# Sequence changes in a minibinder against proteasome assembly chaperone 3

The target is proteasome assembly chaperone 3 from Pectinidae.

Target sequence: MDAPKDGKTGGFPVKTTQKTVMVNDHKTDILCSHFTDKLFVVVTQFNKLGNLIELKRDVVVDDAITTSRPSYSTKVLMGRDEPLMHVLAKNVMGKLDIKKPVVLALALKDESPKSVAQLSEAVKGMM

Starting binder sequence: SKKEEEKKEERNVILAMYAALYRFAGFEKDKKLKKMIKEAIKNPEKIDEVYDELMKKLLKKLEKAKKKGSKEVKELEEHINEVEQLYNISKKLN

Predicted structure:
């Protein structure tokens, strides 16, 4: 694939990139749709949306002047609101330094830290 | 206003979720659904029409799969459930 295909002709009217990769022996479909003020990301190993999590970058007014690492607030929009979902969402998206809010659909067979690190790198390559 | 723009973007993200689901369900080449999603981005009250049409196609496909004894039945039931949950989310956001 020399260039990403965005499906311009007759397709969904926002820029969308999509690829399928193997992550730790699981077929993984990744889709990124770029809205004006939001990013929609799907990472699925089950051909479904799974859990929906909203990530927003914290606005830190003067909490720590020297802090350079962004923090994210997470809210589960669909699925079980369990600590694991918040951890997974932050680990997949949190180190990508995305400024706008993210809506993330996660449906994972393998939730191990190793798999999640590979997923994060795969999503980074699509941004 | 900004609040109206934020509500429009939230609805448009829901529309993108419907678009993802219709791709997963095999309707990627369905011209009617593509046009309806495109129109609903411009016209907020049309989002429920997208839900209705997607659900109609899923239920029809599910009925067909049940008659054939297809192993797709469970997957289609999961898609229907996700469409219903998205509908509930869209009503809570409004």
């Amino acid at each position: 694939m020399d260039a990403p295909k965005d499906g311009k002709t007759g397709g969904f009217p926002v820029k969308t990139t999509q690829k399928t990769v193997m992550v730790n022996d699981h077929k993984t479909d990744i889709l990124c749709s770029h809205f004006t003020d939001k990013l929609f990301v799907v990472v699925t190993q089950f051909n479904k949306l799974g859990n929906l999590i909203e990530l927003k970058r914290d606005v830190v007014v003067d909490d720590a002047i020297t802090t350079s690492r962004p923090s994210y607030s997470t809210k589960v929009l669909m699925g079980r609101d369990e600590p694991l979902m918040h951890v997974l969402a932050k680990n997949v998206m949190g180190k990508l330094d995305i400024k706008k809010p993210v809506v993330l659909a996660l449906a994972l067979k393998d939730e191990s830290p190793k798999s999640v690190a590979q997923l994060s790198e795969a999503v980074k390559g699509m941004m | 206003s900004k609040k109206e723009e934020e509500k429009k973007e939230e609805r448009n993200v829901i529309l993108a979720m419907y678009a993802a689901l219709y791709r997963f369900a095999g309707f990627e080449k369905d011209k009617k659904l593509k046009k309806m999603i495109k129109e609903a981005i411009k016209n907020p009250e049309k989002i429920d029409e997208v839900y209705d049409e997607l659900m109609k196609k899923l239920l029809k496909k599910l009925e067909k799969a049940k008659k054939k004894g297809s192993k797709e039945v469970k997957e289609l039931e999961e898609h229907i459930n996700e469409v219903e949950q998205l509908y509930n989310i869209s009503k809570k956001l409004n």

None of these binders has been made or assayed, and all structures and effects on binding are computed predictions.

Step 1. With V13I, in helix 1 of the binder, predicted binding is stronger. The valine rests against target F35, K38 and V103. Isoleucine keeps F35 and K38 but loses V103, while binder A16, I37 and I41 all lose contact with target F12. The larger branched side chain may fit better between the aromatic ring and the aliphatic part of the lysine, although the contacts alone do not account for the gain. This design becomes the current lead.

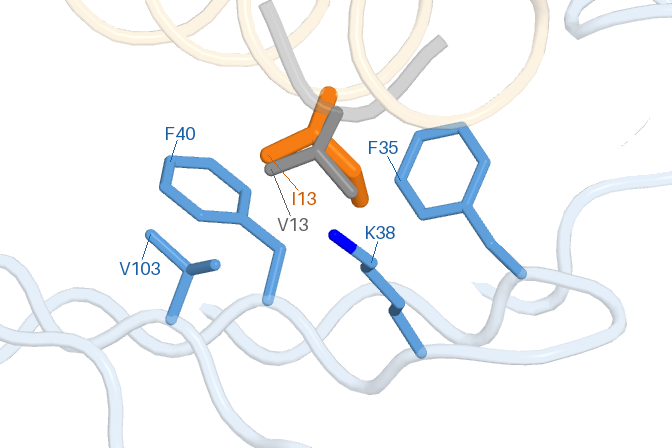
V13I beside target F35, K38, F40 and V103, with the old side chain in gray, the new one in orange and target residues in blue. Each close-up shows one of several predicted models, with close polar atoms joined by dashes; the description keeps to bonds found in a majority of the models.

Step 2. N12I, I13V and F24M, all in helix 1, are together expected to reduce affinity. Binder position 12 touches target F35 as either residue, and the restored V13 meets F35 and K38 as isoleucine does. F24 lies across target V42, T44, N47 and K48. Methionine keeps the latter pair and a backbone hydrogen bond to N47, but gives up V42 and T44. Binder H79 gains a hydrogen bond to the target N47 backbone. Both the loss of the ring and the reversal of step 1 could contribute, and the current lead stands.

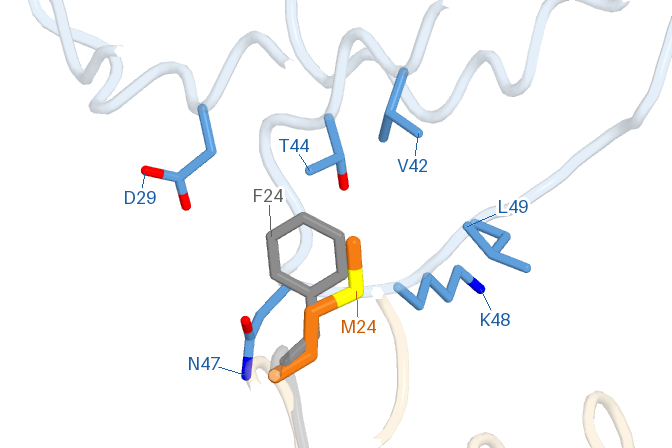
F24M with target V42, T44, N47 and K48.

Step 3. The combination E10Y, F24L and L86N is predicted to be very harmful. The complex cannot be modelled reliably, so only the old contacts are known. Binder E10 forms a salt bridge with target K38, which tyrosine cannot replace. Leucine offers less surface than F24 to the target patch around T44 and N47, and asparagine puts a polar amide where binder L86, in helix 4, meets target M78. Any of these could be responsible, and none is kept.

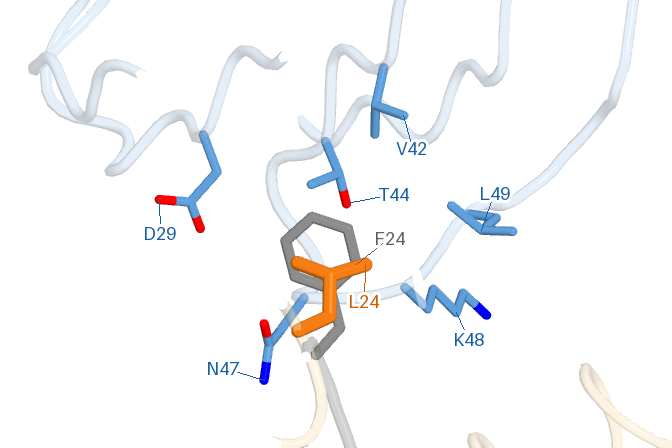
F24L near target V42, T44, N47 and K48.

Step 4. Predicted binding is much weaker after E9L, M17F and F24H, and the binder's placement becomes uncertain. In the current lead, E9 hydrogen-bonds to the backbone of target D37, despite their like charges. Leucine removes that repulsion but has no side-chain group for hydrogen bonding. Binder M17, which contacts target F40 and L52, becomes more rigid, and the ring at binder position 24 becomes smaller and more polar. The effects cannot be separated, and the set is dropped.

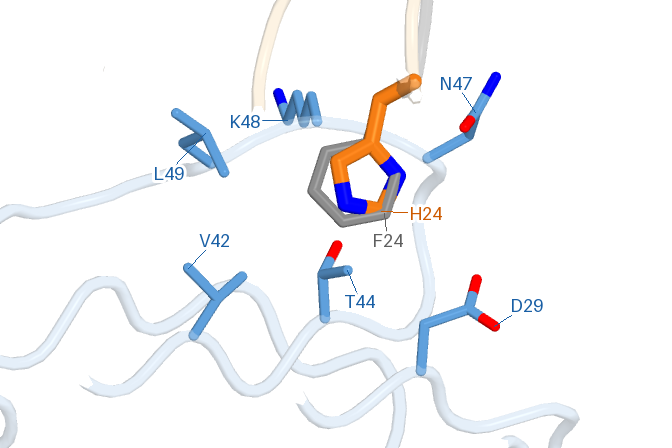
F24H among target D29, V42, T44, N47 and K48.

Step 5. M17F, A20V and L86V are expected to hurt substantially. No dependable binding geometry emerges. In the current lead, M17 lies on target F40 and L52, A20 only grazes target L49, and L86 contacts target M78. Enlarging positions 17 and 20, a helical turn apart, might crowd the binder's contact face, while the shorter V86 might not reach its partner. M17F is shared with step 4, which makes it a suspect without isolating it. The current lead is retained.

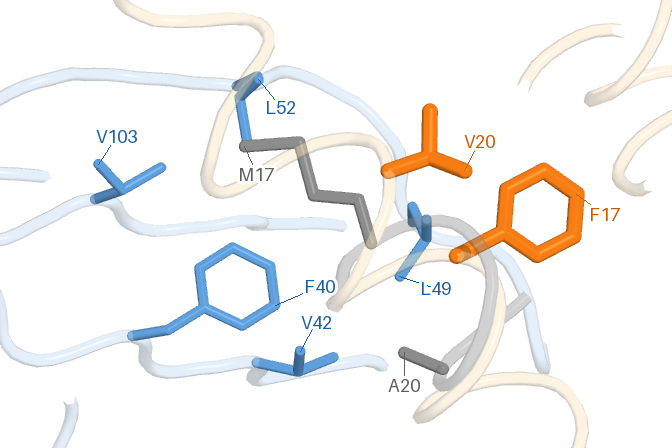
M17F and A20V facing target F40, V42, L49 and L52.

Step 6. Making I13F, F24S and L54I is expected to reduce affinity sharply. The model does not settle on a trustworthy arrangement. Phenylalanine may be too bulky where binder I13 meets target F35 and K38, and serine removes nearly all of the side chain that covers target V42, T44, N47 and K48. Binder L54, in helix 3, has no persistent target contact, so any effect there would probably act through the fold. These changes are not adopted.

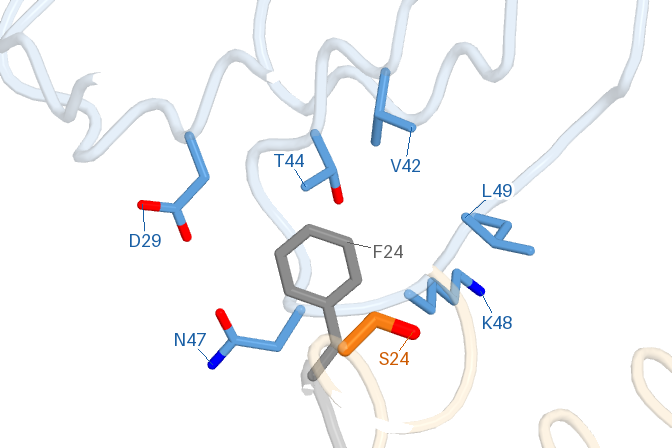
F24S next to target V42, T44, N47 and K48.

Step 7. E5R, A16N and E78D are jointly predicted to be helpful. Binder E5 has no stable partner, whereas R5 forms a salt bridge with target D37. A16 touches target F35 and F40; N16 keeps F35, trades F40 for P13 and hydrogen-bonds to target S33, which gives its amide a polar partner in a largely nonpolar area. In helix 4, D78 preserves the salt bridge to target K48 and also packs against it. Binder H79 gains a hydrogen bond to the target N47 backbone, and binder N12 leaves F35. The added polar pairings plausibly explain the gain, though no single change can be credited. All three enter the current lead.

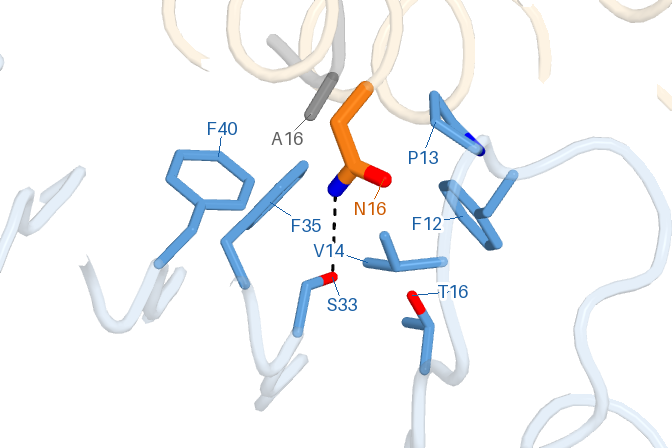
A16N with target P13, S33, F35 and F40.

Step 8. With F24M alone, predicted binding is much weaker. Methionine retains target V42, N47 and K48 and the backbone hydrogen bond to N47, exchanging T44 for L49. Farther away, binder N16 loses target P13 and its hydrogen bond to S33, while binder I37, K38 and I41 in helix 2 pick up target F12. Since the local contacts largely survive, the penalty may reflect this wider rearrangement in this particular design. F24 stays.

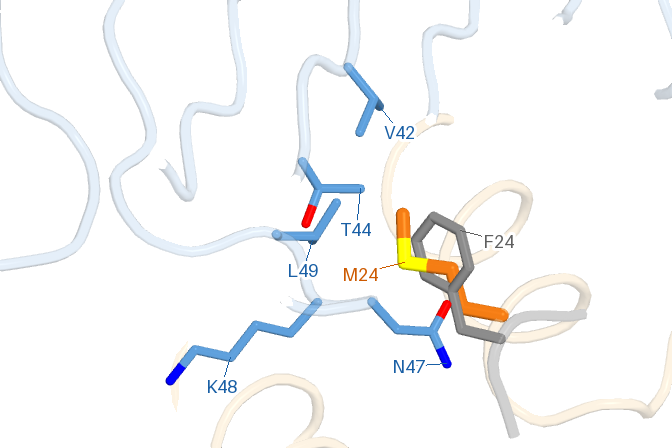
F24M alongside target V42, T44, N47, K48 and L49.

Step 9. The set K42E, E82D and I89L is predicted to be strongly harmful. Binder position 42 has no lasting target contact with either charge. E82, in helix 4, hydrogen-bonds to the backbone of target L49 and G50 and lies against K48, L49 and M78. The shorter aspartate keeps only the bond to L49. Binder L89 loses the contact that isoleucine makes with target M78 and merely brushes L52. A looser hold by helix 4 is a possible cause, and the current lead is unchanged.

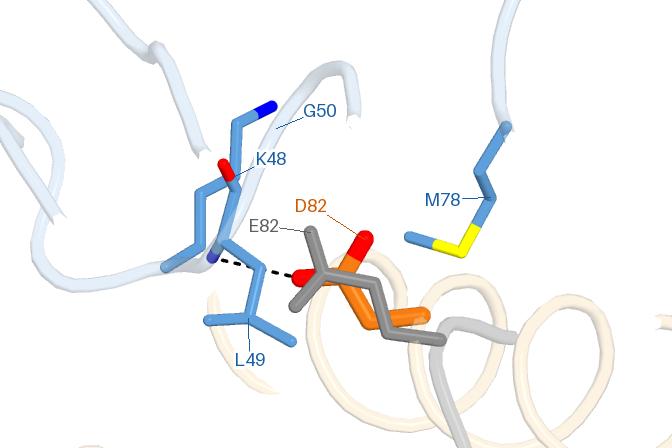
E82D beside target K48, L49, G50 and M78.

Step 10. D78M is expected to hurt. At this position in binder helix 4, methionine still lies against target K48 but cannot form the aspartate's salt bridge. As the only change, it suggests that pairing with the lysine's charge matters more than nonpolar contact with its side chain. D78 is kept.

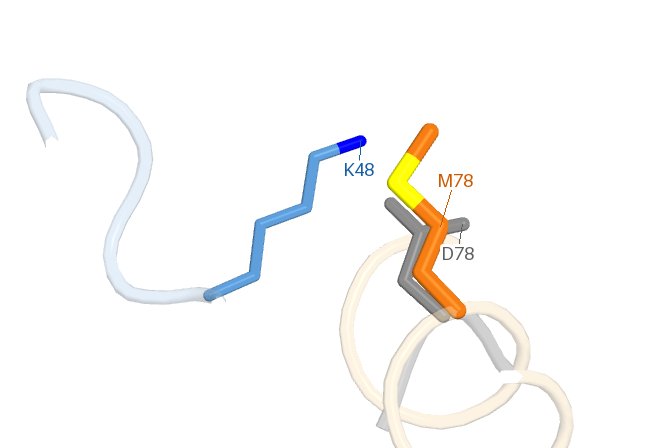
D78M opposite target K48.

Step 11. A20V, L21I and I41L are together expected to enhance affinity. Binder A20 scarcely reaches target F12, L31 and L49, whereas valine packs against all of them. Binder I21 keeps the contact with target L49, and L41 keeps that with target P13. Binder H79 loses its hydrogen bond to target N47, and binder I89 loses its packing with target M78. Filling the hydrophobic gap at position 20 is the most visible gain, although it is not tested separately. Its presence here also shows that A20V need not be harmful, despite step 5. This variant becomes the current lead.

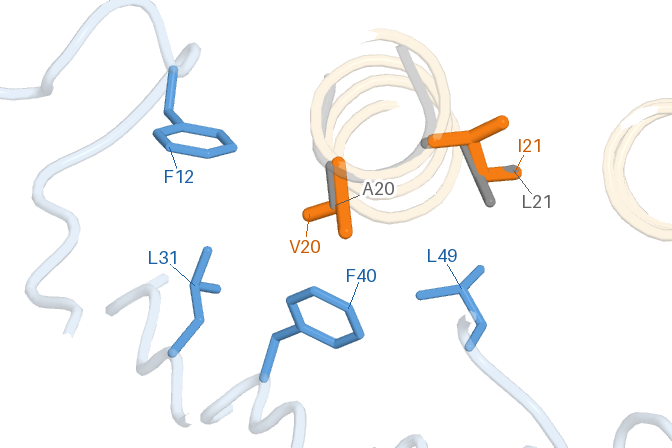
A20V and L21I against target F12, L31, F40 and L49.

Step 12. Predicted binding is far weaker with K3E, R23K and F24R, and no reliable complex is obtained. Binder K3 has no consistent target contact. R23 hydrogen-bonds to the backbone of target G10 and lies against F12, an arrangement that lysine may not reproduce without the flat guanidinium group. Arginine at binder position 24 would bring a positive charge close to target K48, where the phenyl ring sits. These explanations remain conjectural, and the changes are discarded.

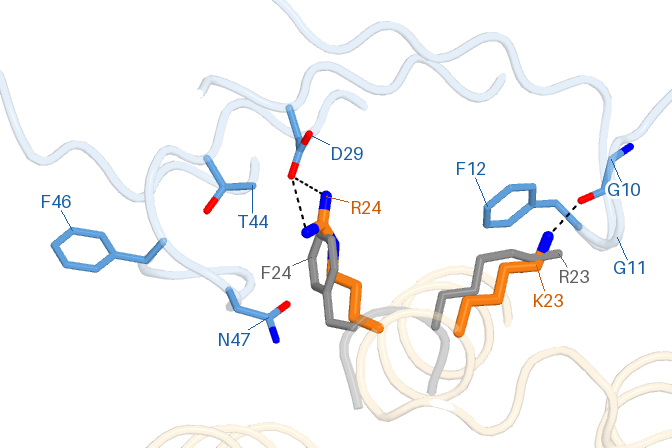
F24R and R23K near target G10, F12, T44 and N47.

Step 13. F24M, now applied to the lead from step 11, is predicted to be harmless, leaving binding about the same. Methionine loses target T44 but keeps N47, K48 and the backbone hydrogen bond to N47. Unlike in step 8, the contacts of binder N16 persist. The cost of this change evidently depends on the rest of the binder, and the packing around V20 may make the ring less important. With no gain, F24 remains.

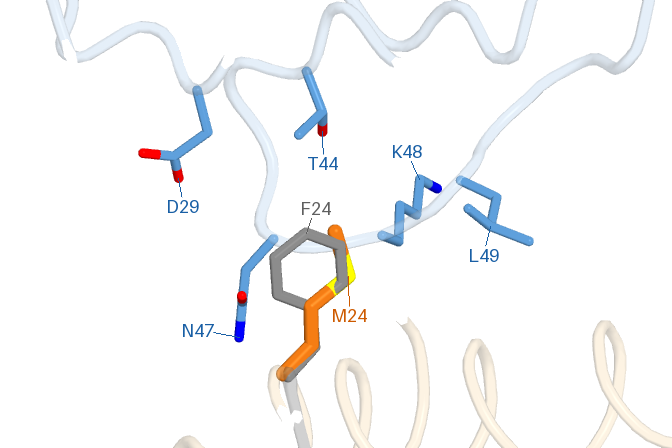
F24M with target T44, N47, K48 and L49.

Step 14. E9R, Y22A and E75L are expected to reduce affinity. Binder R9 turns the like-charge pairing with target D37 into a salt bridge, but loses the glutamate's hydrogen bonds to the backbone of T36, D37 and K38, along with its contact with F35. A22 removes a marginal contact with target G11, and L75 replaces a hydrogen bond to target N47 with packing against N47 and K48. Binder V20 also loses target L31. New hydrogen bonds from binder R23 to target Q18 and from binder H79 to target N47 apparently do not compensate. The hold of E9 on the loop backbone may be worth more than the charge match, and the current lead stands.

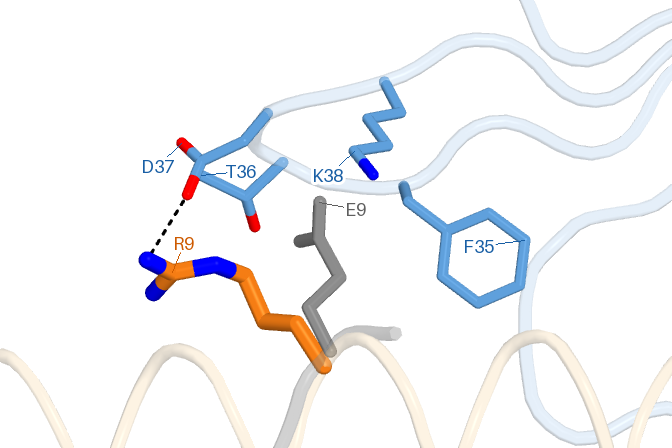
E9R at target F35, T36, D37 and K38.

Step 15. With H79Q, E82D and I89L, all in helix 4, predicted binding is essentially unchanged. Binder Q79 hydrogen-bonds to the backbone of target N47, while binder F24 loses its own bond to that residue. D82 loses target M78 but this time keeps the backbone bonds to both L49 and G50, and position 89 stays peripheral. Binder Q85 gains a hydrogen bond to the target G79 backbone, and binder L86 gains target L49. The preserved bonds at position 82 may explain the contrast with step 9. The changes are not carried forward.

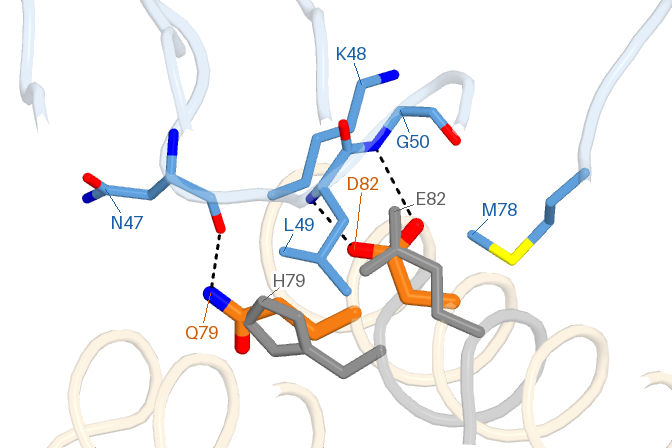
E82D and H79Q along target N47, K48, L49, G50 and M78.

Step 16. R23Y, E82N and L86I are predicted to do considerable harm. Binder Y23 keeps target F12, reaches M1 and hydrogen-bonds to Q18, but loses the bond to the G10 backbone. The neutral N82 makes neither backbone bond to target L49 and G50, and I86 shifts from target M78 to L49. Helix 1 gains some contacts with target P13, L31 and V42, but V20 loses L31, I21 loses L49, and E9 loses its bond to the target K38 backbone. Loss of the carboxylate anchor at position 82 is a plausible contributor. The set is rejected.

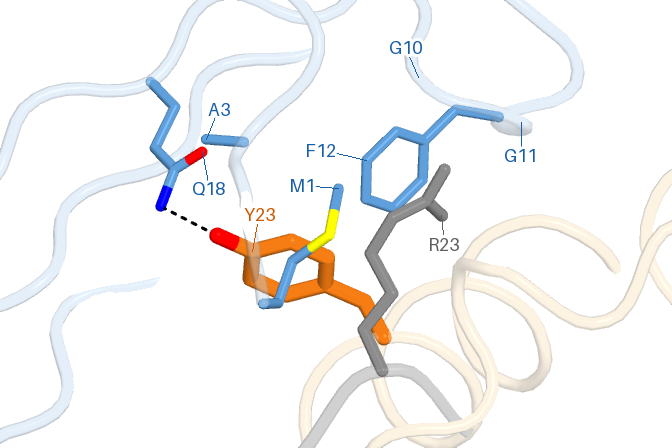
R23Y among target M1, G10, F12 and Q18.

Step 17. Predicted binding is markedly weaker after R5A, L41M and L86Q. Binder A5 cannot maintain the salt bridge to target D37, and the polar Q86 hardly contacts target M78, against which leucine packs. M41 still meets target P13. Binder I37 gains P13 and binder I89 gains M78, apparently too little to offset the lost charge pair and leucine contact. The current lead is kept.

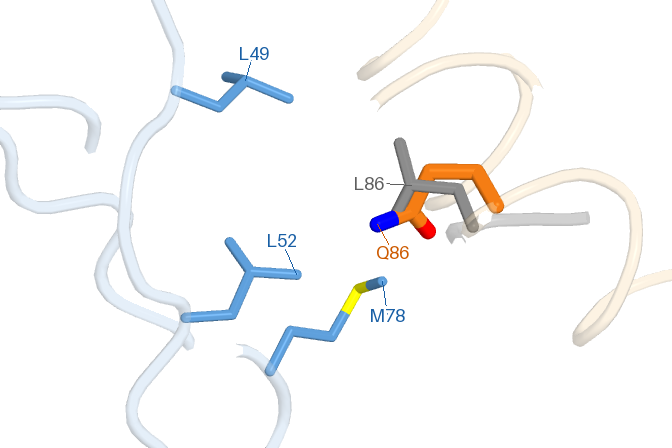
L86Q near target L49, L52 and M78.

Step 18. R5Q, I13L and M17W are expected to hurt severely, and the binder cannot be positioned with confidence. Glutamine lacks the charge that pairs binder R5 with target D37. Leucine alters the branching where binder I13 fits against target F35, K38 and F40. Tryptophan may be too large for the space that binder M17 occupies among target F40, L49 and L52, echoing the sets containing M17F. None is retained.

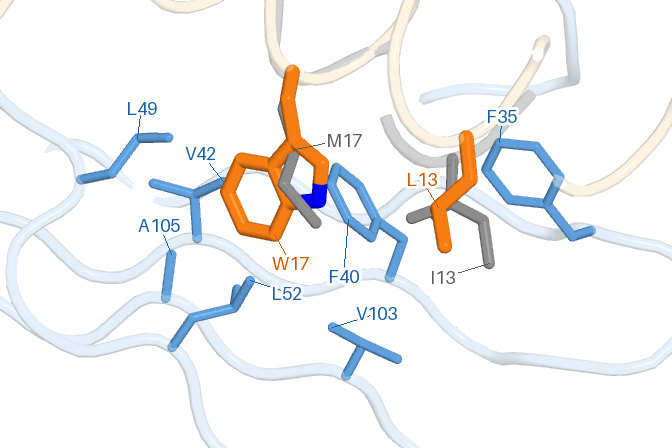
M17W and I13L facing target F35, F40, L49 and L52.

Step 19. H79Q alone is expected neither to help nor to hurt. Binder H79 only skims target N47, whereas glutamine hydrogen-bonds to its backbone. As in step 15, binder F24 loses its bond to N47, so one interaction seems simply to replace another. H79 is kept.

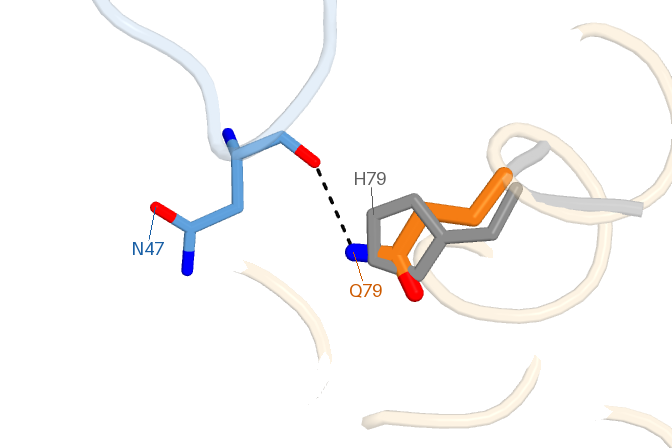
H79Q beside target N47.

The best design is the lead from step 11, which carries E5R, V13I, A16N, A20V, L21I, I41L and E78D. Its interface is modelled with confidence, and its predicted binding is much stronger than that of the starting binder.

Final binder sequence: SKKEREKKEERNIILNMYAVIYRFAGFEKDKKLKKMIKEALKNPEKIDEVYDELMKKLLKKLEKAKKKGSKEVKELEDHINEVEQLYNISKKLN

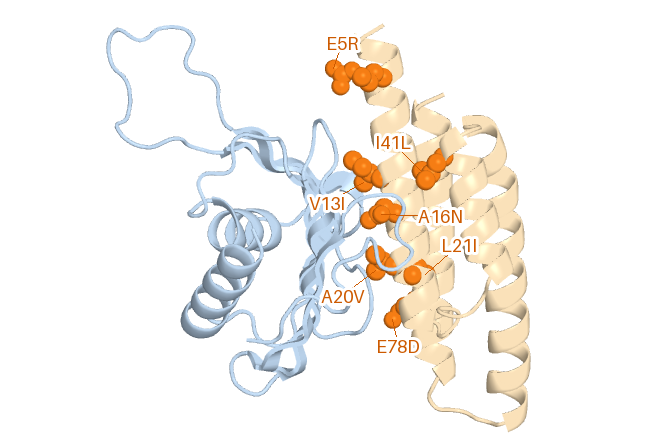
The final complex, with the target in pale blue, the binder in pale orange and the side chains that differ from the start as orange spheres.

For this target, the predictions favor a helix 1 that lays medium-sized hydrophobic side chains across target F12, L31, F35, F40, L49 and L52. Isoleucine is preferred to valine at binder position 13, and it is accompanied by M17, V20 and I21, with N16 supplying a hydrogen bond to target S33. Phenylalanine is the safest choice at binder position 24, against target T44, N47 and K48; methionine is tolerated there in only one of the backgrounds tried. Binder L86 provides nonpolar contact with target M78.

Around this core, the predictions favor charge pairs and bonds to exposed loop backbone. Binder R5 pairs with target D37, binder E10 with target K38, and an acidic residue at binder position 78 with target K48. Binder E9 holds the target backbone from T36 to K38, binder R23 holds it at G10, and a carboxylate at binder position 82, most dependably glutamate, holds it at L49 and G50.

The predictions argue against removing the charge at binder position 78. Less certainly, because these changes occur only in combination, they disfavor aromatic residues at binder positions 13 and 17, polar residues at 24 and 86, and loss of the anchoring groups at 5, 9, 23 and 82.